# Designing a nanobody against a DUF4265 protein

The target is a DUF4265 domain-containing protein from unclassified Roseateles: MAVWQFDVQLFQVSLDVPLPSGTRGEAWRLLPARFGANVALVDGWIAFGDEAGNRVDLVELEHDECELHARFDARSSDLEDFVARVCELAIQLGCQFYCDELSETIAPVPAALKHALQRSVAWRYALDPGSFLSGL

The starting nanobody, numbered sequentially: EVQLVESGGGVVQPGGSLRLSCAASGSVSSDNIMAWYRQAPGKQRELVALIDSDGYTSSADSVKGRFTISRVNAKDTVYLQMNSLRPEDTALYYCYMLQKEGSSLRSYWGQGTLVTVSS

In silico complex, binder last:
């Protein structure tokens, strides 16, 4: 993971519980439609969108379960649109977000997710990389 | 763990040029930031220039137009081309790398290479 990247996990019940097979099937329907082309990063780990930038990852697990992770490139010019699309995905799948960096659960609302992103290391770096490194 | 080894420092006349190199080895992430800092006698260490793995750069105002940072990712190596050198550029120049390891940021420093600009 890069300094300019911000990650959240989509979850329904708790982080310990993978998304069920019904959600995995729905994810395979929704992700190409909303985020575009995919690439397998490794077997069972599929990125949708920009592999090096804004993307959503589907991690396939046993028993047709899965995990979903959204990765934000804070340097990206389309962050506001991507925030909205990730929130729409989460709402459709009955998910909230968890950010490990902030140790916070985040509602699937664009303002809430954008606010979390703006508190991240990734945002601080992307805003002014020189000032970020100087302040370390 | 990452090790950084600088080279290319030396003594040069005002108006001259030098090229610094820094090779990183060990557990180098593909998504890191490399930078050059410098510290002159009696002064605080300051950021000179940075470059991320996608080639985005930033430089201190005092060196813009004179210093150029570049990197070759396949070699995990960063360079600082220093032109139009001035006596105030005299300093110990440090290579620096920042990368994420798990959820934590990790900083690595070289031992420094001395640049002396004297008439």
């Amino acid at each position: 993971m890069a300094v300019w990247q911000f990650d959240v996990q989509l979850f329904q019940v708790s982080l310990d519980v993978p998304l069920p097979s019904g959600t995995r099937g729905e994810a395979w329907r929704l992700l190409p439609a909303r985020f575009g082309a995919n690439v397998a990063l490794v077997d069972g780990w599929i990125a949708f969108g920009d592999e090096a930038g804004n993307r959503v990852d589907l991690v396939e697990l046993e028993h047709d379960e899965c995990e979903l992770h959204a990765r934000f490139d804070a340097r990206s010019s389309d962050l506001e649109d991507f925030v909205a699309r990730v929130c729409e995905l989460a709402i459709q799948l009955g998910c909230q977000f968890y950010c490990d960096e902030l140790s916070e659960t985040i509602a699937p609302v664009p303002a809430a997710l954008k606010h979390a992103l703006q508190r991240s290391v990734a945002w601080r770096y992307a805003l002014d990389p020189g000032s970020f490194l100087s302040g370390l | 763990e990452v090790q950084l080894v600088e080279s290319g420092g030396g003594v040069v006349q005002p108006g001259g040029s030098l090229r610094l190199s820094c090779a990183a080895s060990g557990s180098v992430s593909s998504d890191n930031i490399m930078a050059w800092y410098r510290q002159a006698p009696g002064k605080q260490r300051e950021l000179v220039a940075l470059i991320d793995s996608d080639g985005y750069t930033s430089s201190a105002d005092s060196v813009k137009g004179r210093f150029t940072i570049s990197r070759v990712n396949a070699k995990d190596t960063v360079y600082l081309q220093m032109n139009s050198l001035r006596p105030e550029d005299t300093a110990l120049y440090y290579c620096y790398m920042l990368q994420k390891e798990g959820s934590s940021l990790r900083s690595y420093w070289g031992q420094g290479t001395l640049v002396t600009v004297s008439s």

All structures and binding effects here come from computer models, not measurements.

## 1. Leu98Val and Lys100Gln

In the binder's CDR3, Leu98 rests against target Val3 and Leu136, while Lys100 lies along target Met1, Ala2 and Val3 and hydrogen-bonds to the Gln5 backbone. What happens when both are shortened?

Prediction: Binding is expected to diminish, and the starting design remains the incumbent. No reliable pose emerges, but the shorter side chains may fail to reach these partners.

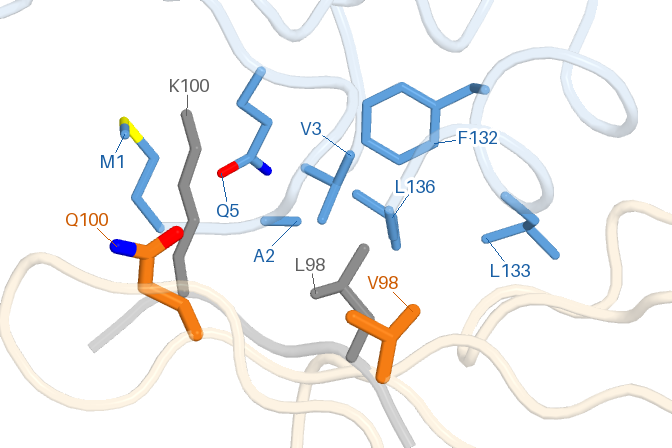
Leu98Val and Lys100Gln near target Val3, Gln5 and Leu136, with old side chains gray, new ones orange and target residues blue. Dashes in these pictures mark polar contacts in a single prediction; the text counts only contacts that most of the models share.

## 2. Ile33His and Tyr96Phe

Ile33 in CDR1 contacts target Val3, Tyr125 and Leu133, and Tyr96 in CDR3 grazes target Leu133 and Leu136. How do histidine and phenylalanine compare?

Prediction: The pair is predicted to diminish binding sharply. The variant cannot be placed with confidence. Polar histidine may suit this hydrophobic patch poorly, though the lost tyrosine hydroxyl could also matter.

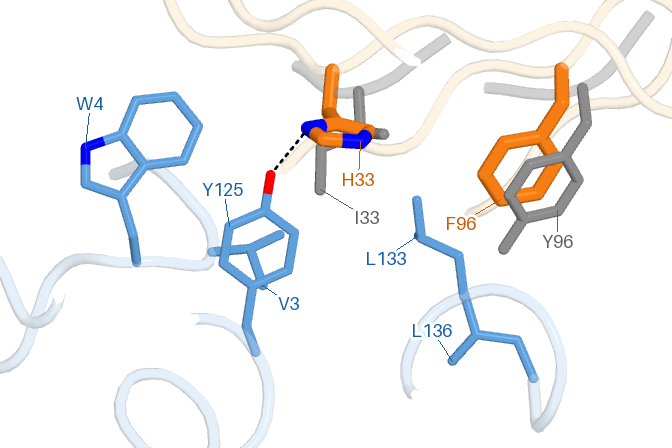
Ile33His and Tyr96Phe near target Val3, Tyr125, Leu133 and Leu136.

## 3. Asn32His, Tyr96Arg, Lys100Asn and Leu105Ala

Binder Asn32 brushes target Trp4, and Leu105 meets target Val121. What if they change along with Tyr96, beside the target's leucines, and Lys100, on its N-terminal segment?

Prediction: Modelled binding diminishes greatly. Without a dependable pose, the loss cannot be traced to any one edit.

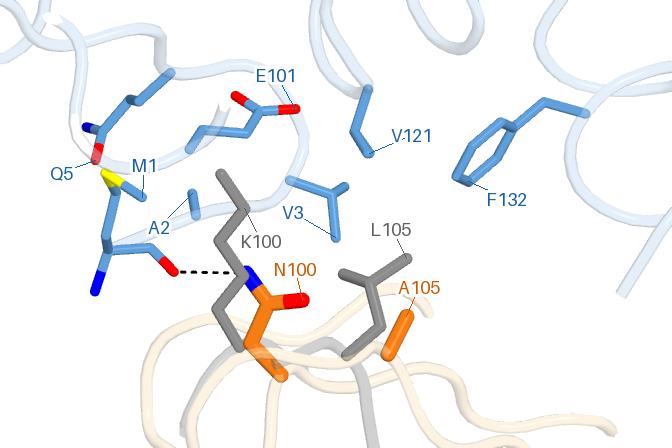
Lys100Asn and Leu105Ala near target Met1, Val3, Gln5 and Val121.

## 4. Ser30Arg and Ser58Glu

Ser30 in CDR1 has no lasting partner, and Ser58 in CDR2 just reaches target Gly130. What do two charged side chains do here?

Prediction: They are predicted to boost binding, and this variant becomes the incumbent. Glu58 lies against target Pro129 and hydrogen-bonds to the Gly130 backbone, which may outweigh repulsion from nearby target Asp128. Arg30 finds no steady partner. Elsewhere, binder Lys100 gains a hydrogen bond to the target's Ala2 backbone, while Ile33 loses target Leu133. Neither edit is isolated.

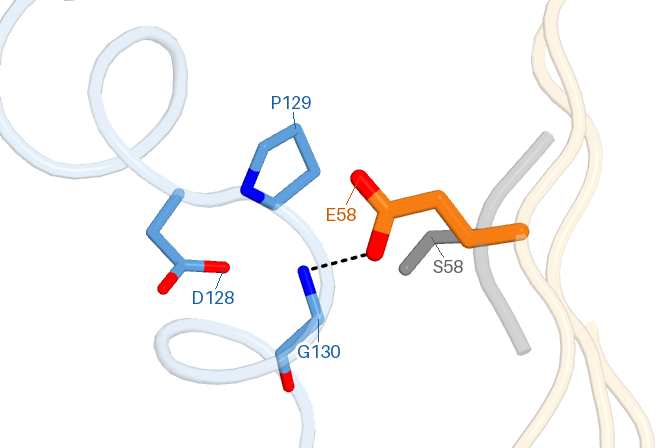
Ser58Glu beside target Asp128, Pro129 and Gly130.

## 5. Asn32Leu, Leu50Asn, Ser53Trp and Glu58Tyr

Binder Asn32 and Ser53 skim target Trp4, Leu50 covers target Pro129 and Leu133, and Glu58 holds the target's Gly130 backbone. How does replacing all four play out?

Prediction: The edits are expected to diminish binding severely, and no convincing pose is found. Losing leucine's hydrophobic cover or glutamate's hydrogen bond could contribute.

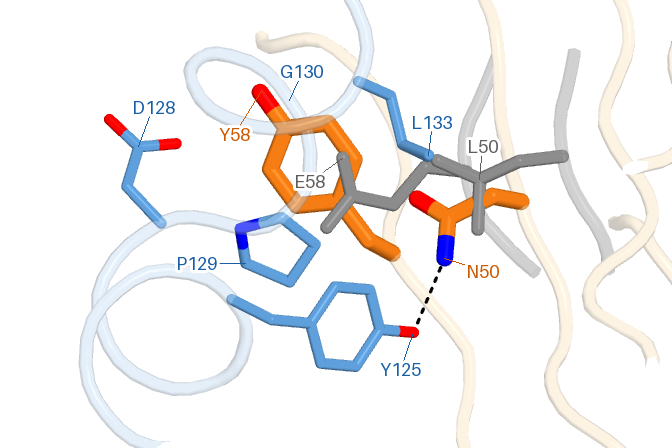
Leu50Asn and Glu58Tyr near target Pro129, Gly130 and Leu133.

## 6. Ser103Ala

Ser103 in CDR3 makes only glancing contact with target Asp100. Does its hydroxyl matter?

Prediction: Computed binding is essentially unchanged, so the incumbent stays. Alanine has no persistent contact, suggesting that the serine contributes little.

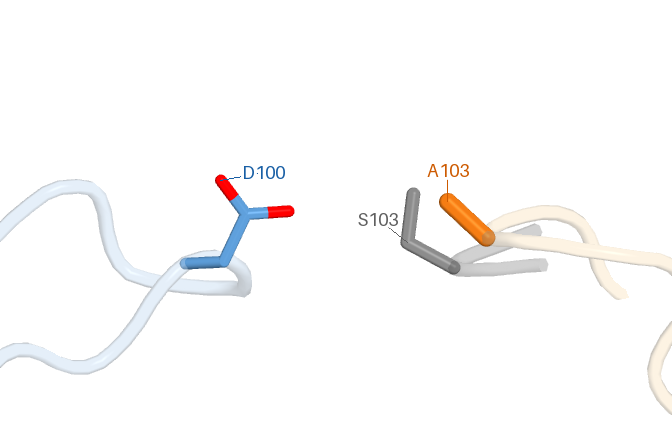
Ser103Ala beside target Asp100.

## 7. Arg30Tyr

Binder Arg30 has no stable contact in the incumbent. What does an aromatic ring do in its place?

Prediction: Binding is predicted to hold about level, and arginine is kept. Tyrosine also finds no steady partner, which may explain the indifference, although binder Ile33 loses a contact with target Trp4.

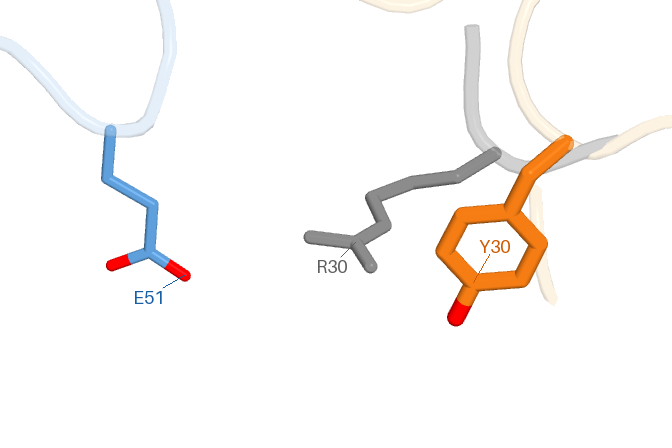
Arg30Tyr near target Glu51.

## 8. Leu105Tyr

In the incumbent, Leu105 of CDR3 leans on target Val3. How does a larger side chain fare?

Prediction: This edit is predicted to diminish binding. Tyrosine reaches both target Val3 and Val121, but binder Lys100 loses its packing and hydrogen bond with target Ala2, and Ile33 loses target Trp4. The ring probably gains its contact by displacing its neighbors.

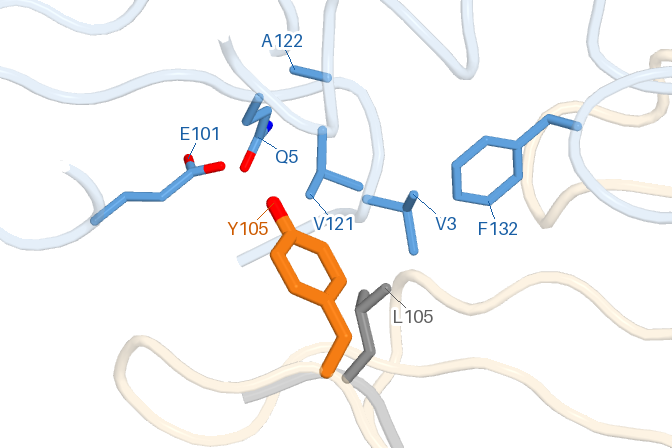
Leu105Tyr near target Val3, Val121 and Phe132.

## 9. Leu50Met, Ser53Val, Asp54Tyr and Lys100Tyr

In CDR2, Leu50 contacts target Pro129 and Leu133, Ser53 grazes target Trp4, and Asp54 forms a salt bridge with target Arg75. Binder Lys100 hydrogen-bonds to the target backbone at Ala2 and Gln5. What follows from a more hydrophobic set?

Prediction: Modelled binding diminishes. Val53 and Tyr54 pack against target Trp4, Tyr54 also meets target Arg75, and Ile33 regains target Leu133. However, the salt bridge disappears, Met50 misses target Pro129, and Tyr100 covers the target's N-terminus without lysine's hydrogen bonds. Extra packing apparently does not repay these losses.

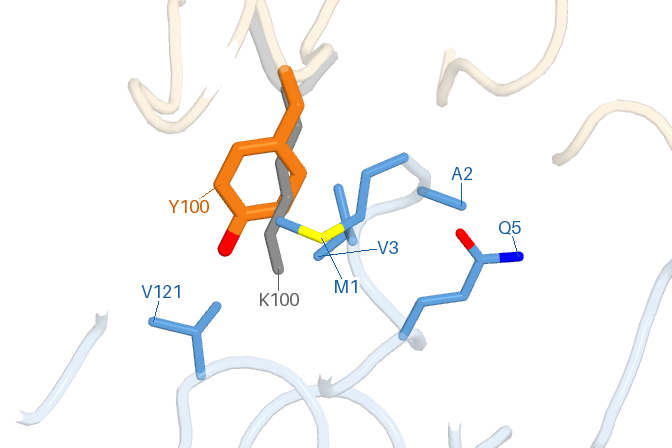
Lys100Tyr near target Met1, Ala2, Val3 and Gln5.

## 10. Asn32Phe and Lys100Asn

Binder Asn32 sits at the edge of target Trp4, while Lys100 runs along the target's first residues. What if the former grows and the latter shrinks?

Prediction: Binding is expected to diminish steeply. There is no trustworthy pose to inspect. Asparagine lacks lysine's reach and charge, and phenylalanine might disturb the shape of CDR1.

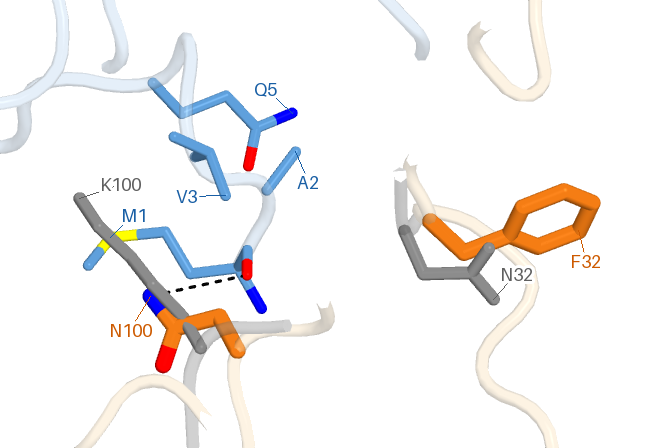
Lys100Asn and Asn32Phe with target Met1, Ala2, Val3 and Gln5.

## 11. Ile33Leu, Glu101Asp, Ser103Ala and Ser107Gln

Binder Ile33 now contacts target Val3, Trp4 and Tyr125. In CDR3, Ser103 brushes target Asp100, while Glu101 and Ser107 lack steady partners. What do these four edits add up to?

Prediction: Together they are predicted to boost binding, and all enter the incumbent. Leu33 contacts target Val3, Tyr125 and Leu133. Ala103 skims target Asp100 and Glu101, Gln107 grazes target Leu136, and binder Asp101 remains unengaged.

Elsewhere in the binder, Arg30 gains a salt bridge to target Glu51, Ser53 settles against target Trp4, and Tyr56 loosens from target Pro129. Asp31 trades packing on target Ala2 and Trp4 for a hydrogen bond to Gln5. Leucine's shape may fit the hydrophobic patch better, but the credit belongs to the group.

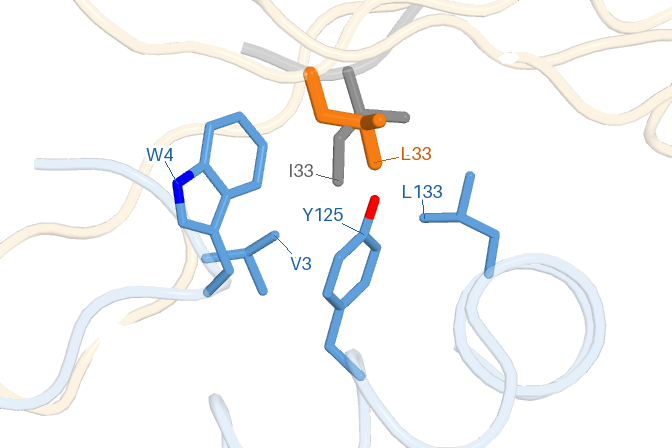
Ile33Leu among target Val3, Trp4, Tyr125 and Leu133.

## 12. Tyr56Leu and Leu98Ala

Binder Tyr56 lightly touches target Pro129, and Leu98 spans target Val3 and Leu136. What is the effect of trimming both?

Prediction: Computed binding diminishes greatly. Leu56 has no steady contact, and Ala98 scarcely reaches target Val3. Binder Tyr96 gains packing on target Leu133 and Leu136, and Lys100 replaces Leu105 against target Val121. A gap left at position 98 is a plausible cause, though Tyr56Leu may contribute.

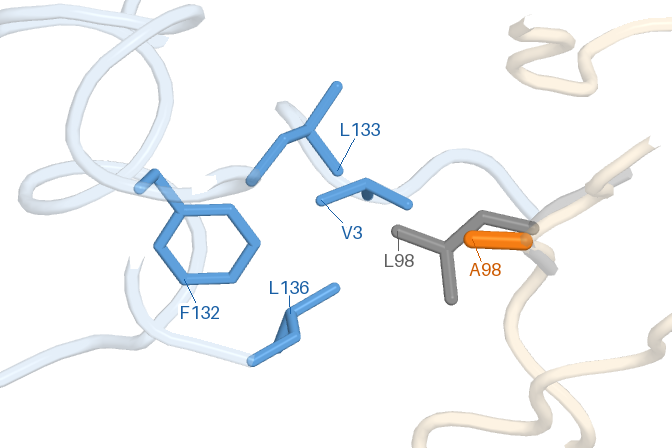
Leu98Ala near target Val3, Leu133 and Leu136.

## 13. Arg30Ser

Binder Arg30 now forms a salt bridge with target Glu51. What does returning to serine do?

Prediction: Expected binding hardly moves, and the incumbent keeps arginine. Ser30 has no lasting partner, Asp31 loses its bond to target Gln5, and Glu58 leaves target Pro129, while Ser53 gains a hydrogen bond to target Arg75. The bridge may be worth little, or the new bond may compensate.

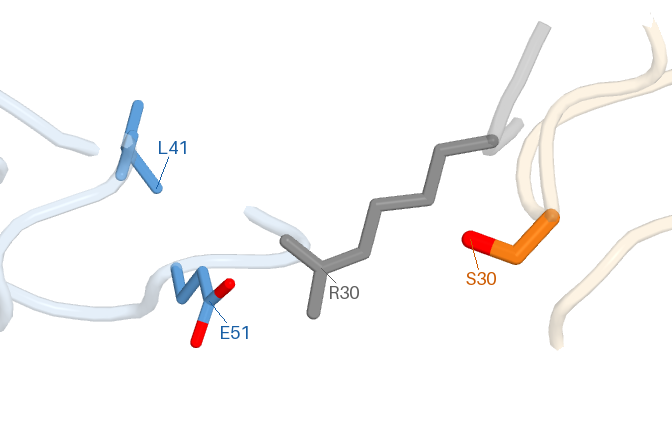
Arg30Ser near target Leu41 and Glu51.

## 14. Ser29Pro

Ser29 in CDR1 only brushes target Met1. How does proline behave here?

Prediction: The edit is predicted to boost binding and joins the incumbent. Pro29 makes no steady contact, and binder Ser53, Lys100 and Leu105 lose packing on target Trp4, Ala2 and Val121, respectively. The contacts do not explain the gain. Proline restricts the backbone and may steady the loop.

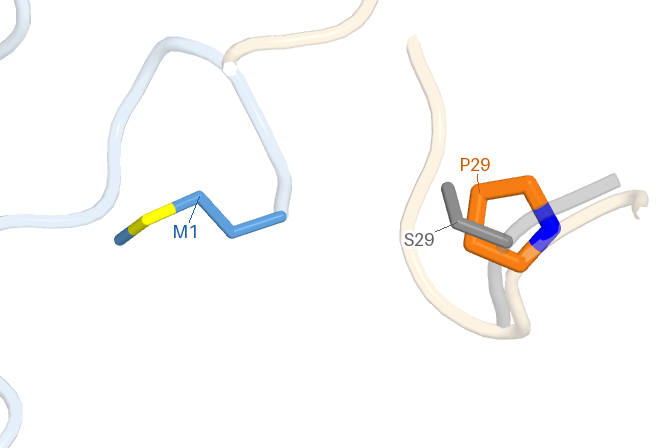
Ser29Pro near target Met1.

## 15. Asn32Ile, Gly102Met, Leu105Arg and Gln107Arg

Binder Leu105 now rests on target Phe132. The others touch lightly: Asn32 at target Trp4, Gly102 at target Asp100 and Glu101, and Gln107 at target Leu136. What comes of adding bulk and positive charge?

Prediction: Binding is predicted to diminish sharply, with no credible pose. Arginine at 105 may be a poor match for a hydrophobic surface, and replacing glycine could strain CDR3.

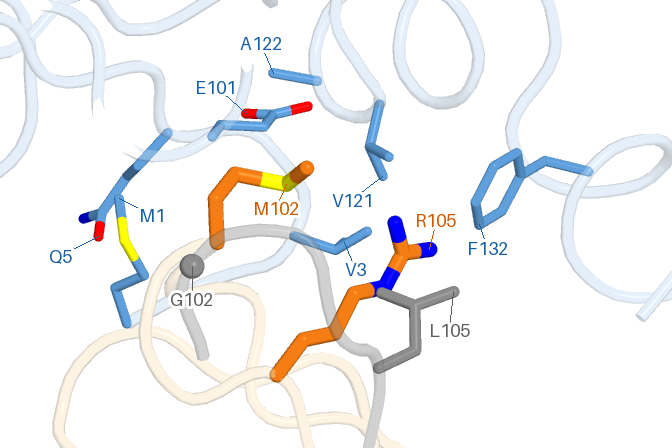
Leu105Arg and Gly102Met, laid onto the incumbent's pose, near target Glu101, Val121 and Phe132.

## 16. Asp31Ile and Lys100Leu

Binder Asp31 hydrogen-bonds to target Gln5. Lys100 bonds to the target backbone at Met1 and Gln5, lies against Val3 and forms a salt bridge with target Glu101. How do hydrophobic replacements compare?

Prediction: They are expected to diminish binding severely, so the incumbent stands. The pose is uncertain, but neither new side chain can form hydrogen bonds or salt bridges, which probably matters here.

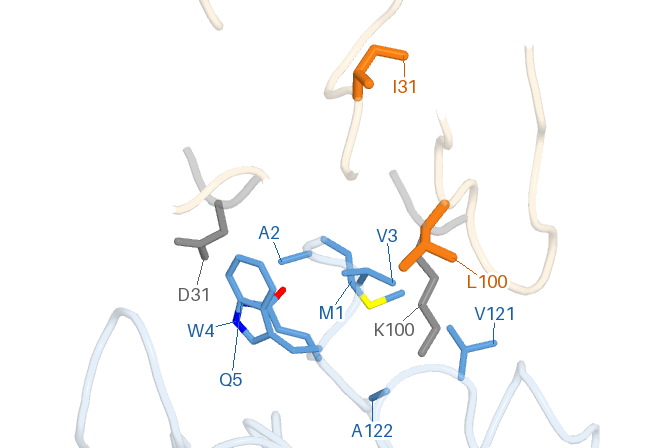
Lys100Leu and Asp31Ile near target Met1, Val3, Trp4 and Gln5.

## What this target wants

The best design carries Ser29Pro, Ser30Arg, Ile33Leu, Ser58Glu, Glu101Asp, Ser103Ala and Ser107Gln. Together these are predicted to boost binding greatly over the start, with a confidently modelled interface.

Its sequence: EVQLVESGGGVVQPGGSLRLSCAASGSVPRDNLMAWYRQAPGKQRELVALIDSDGYTESADSVKGRFTISRVNAKDTVYLQMNSLRPEDTALYYCYMLQKDGASLRQYWGQGTLVTVSS

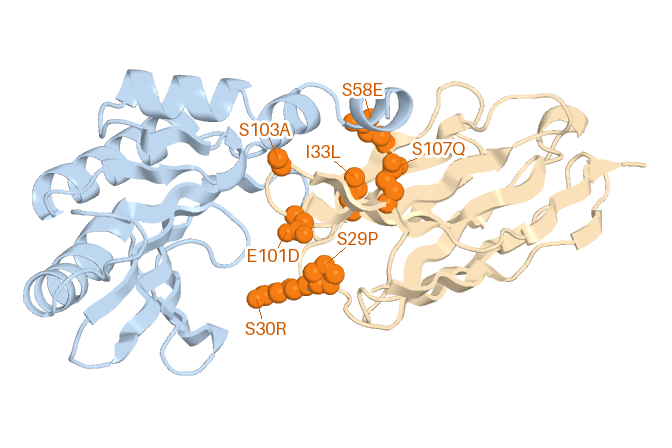
The final complex, with the target pale blue, the binder pale orange and side chains that differ from the start as orange spheres.

The predictions favor aliphatic side chains over the target's hydrophobic surface of Val3, Tyr125, Pro129, Phe132, Leu133 and Leu136. Binder leucines at 33, 47, 50, 98 and 105 supply them.

Around that surface, the favored design places polar groups against specific partners. Binder Lys100 reaches the target's N-terminal backbone and Glu101, and Asp52 and Asp54 pair with target Arg75. Binder Asp31 hydrogen-bonds to target Gln5, while Tyr37 and Glu58 bond to the target backbone at Leu133 and Gly130. Proline is favored at binder position 29, whereas position 30 is tolerant. The roles of Tyr37, Leu47 and Asp52 rest on modelled contacts alone.

The predictions argue against tyrosine at binder position 105. They also disfavor every variant that replaces Asn32, Leu50, Tyr96, Leu98 or Lys100, although those edits always come with others. Above all, they favor keeping the leucine surface intact and not trading polar anchors for bulk.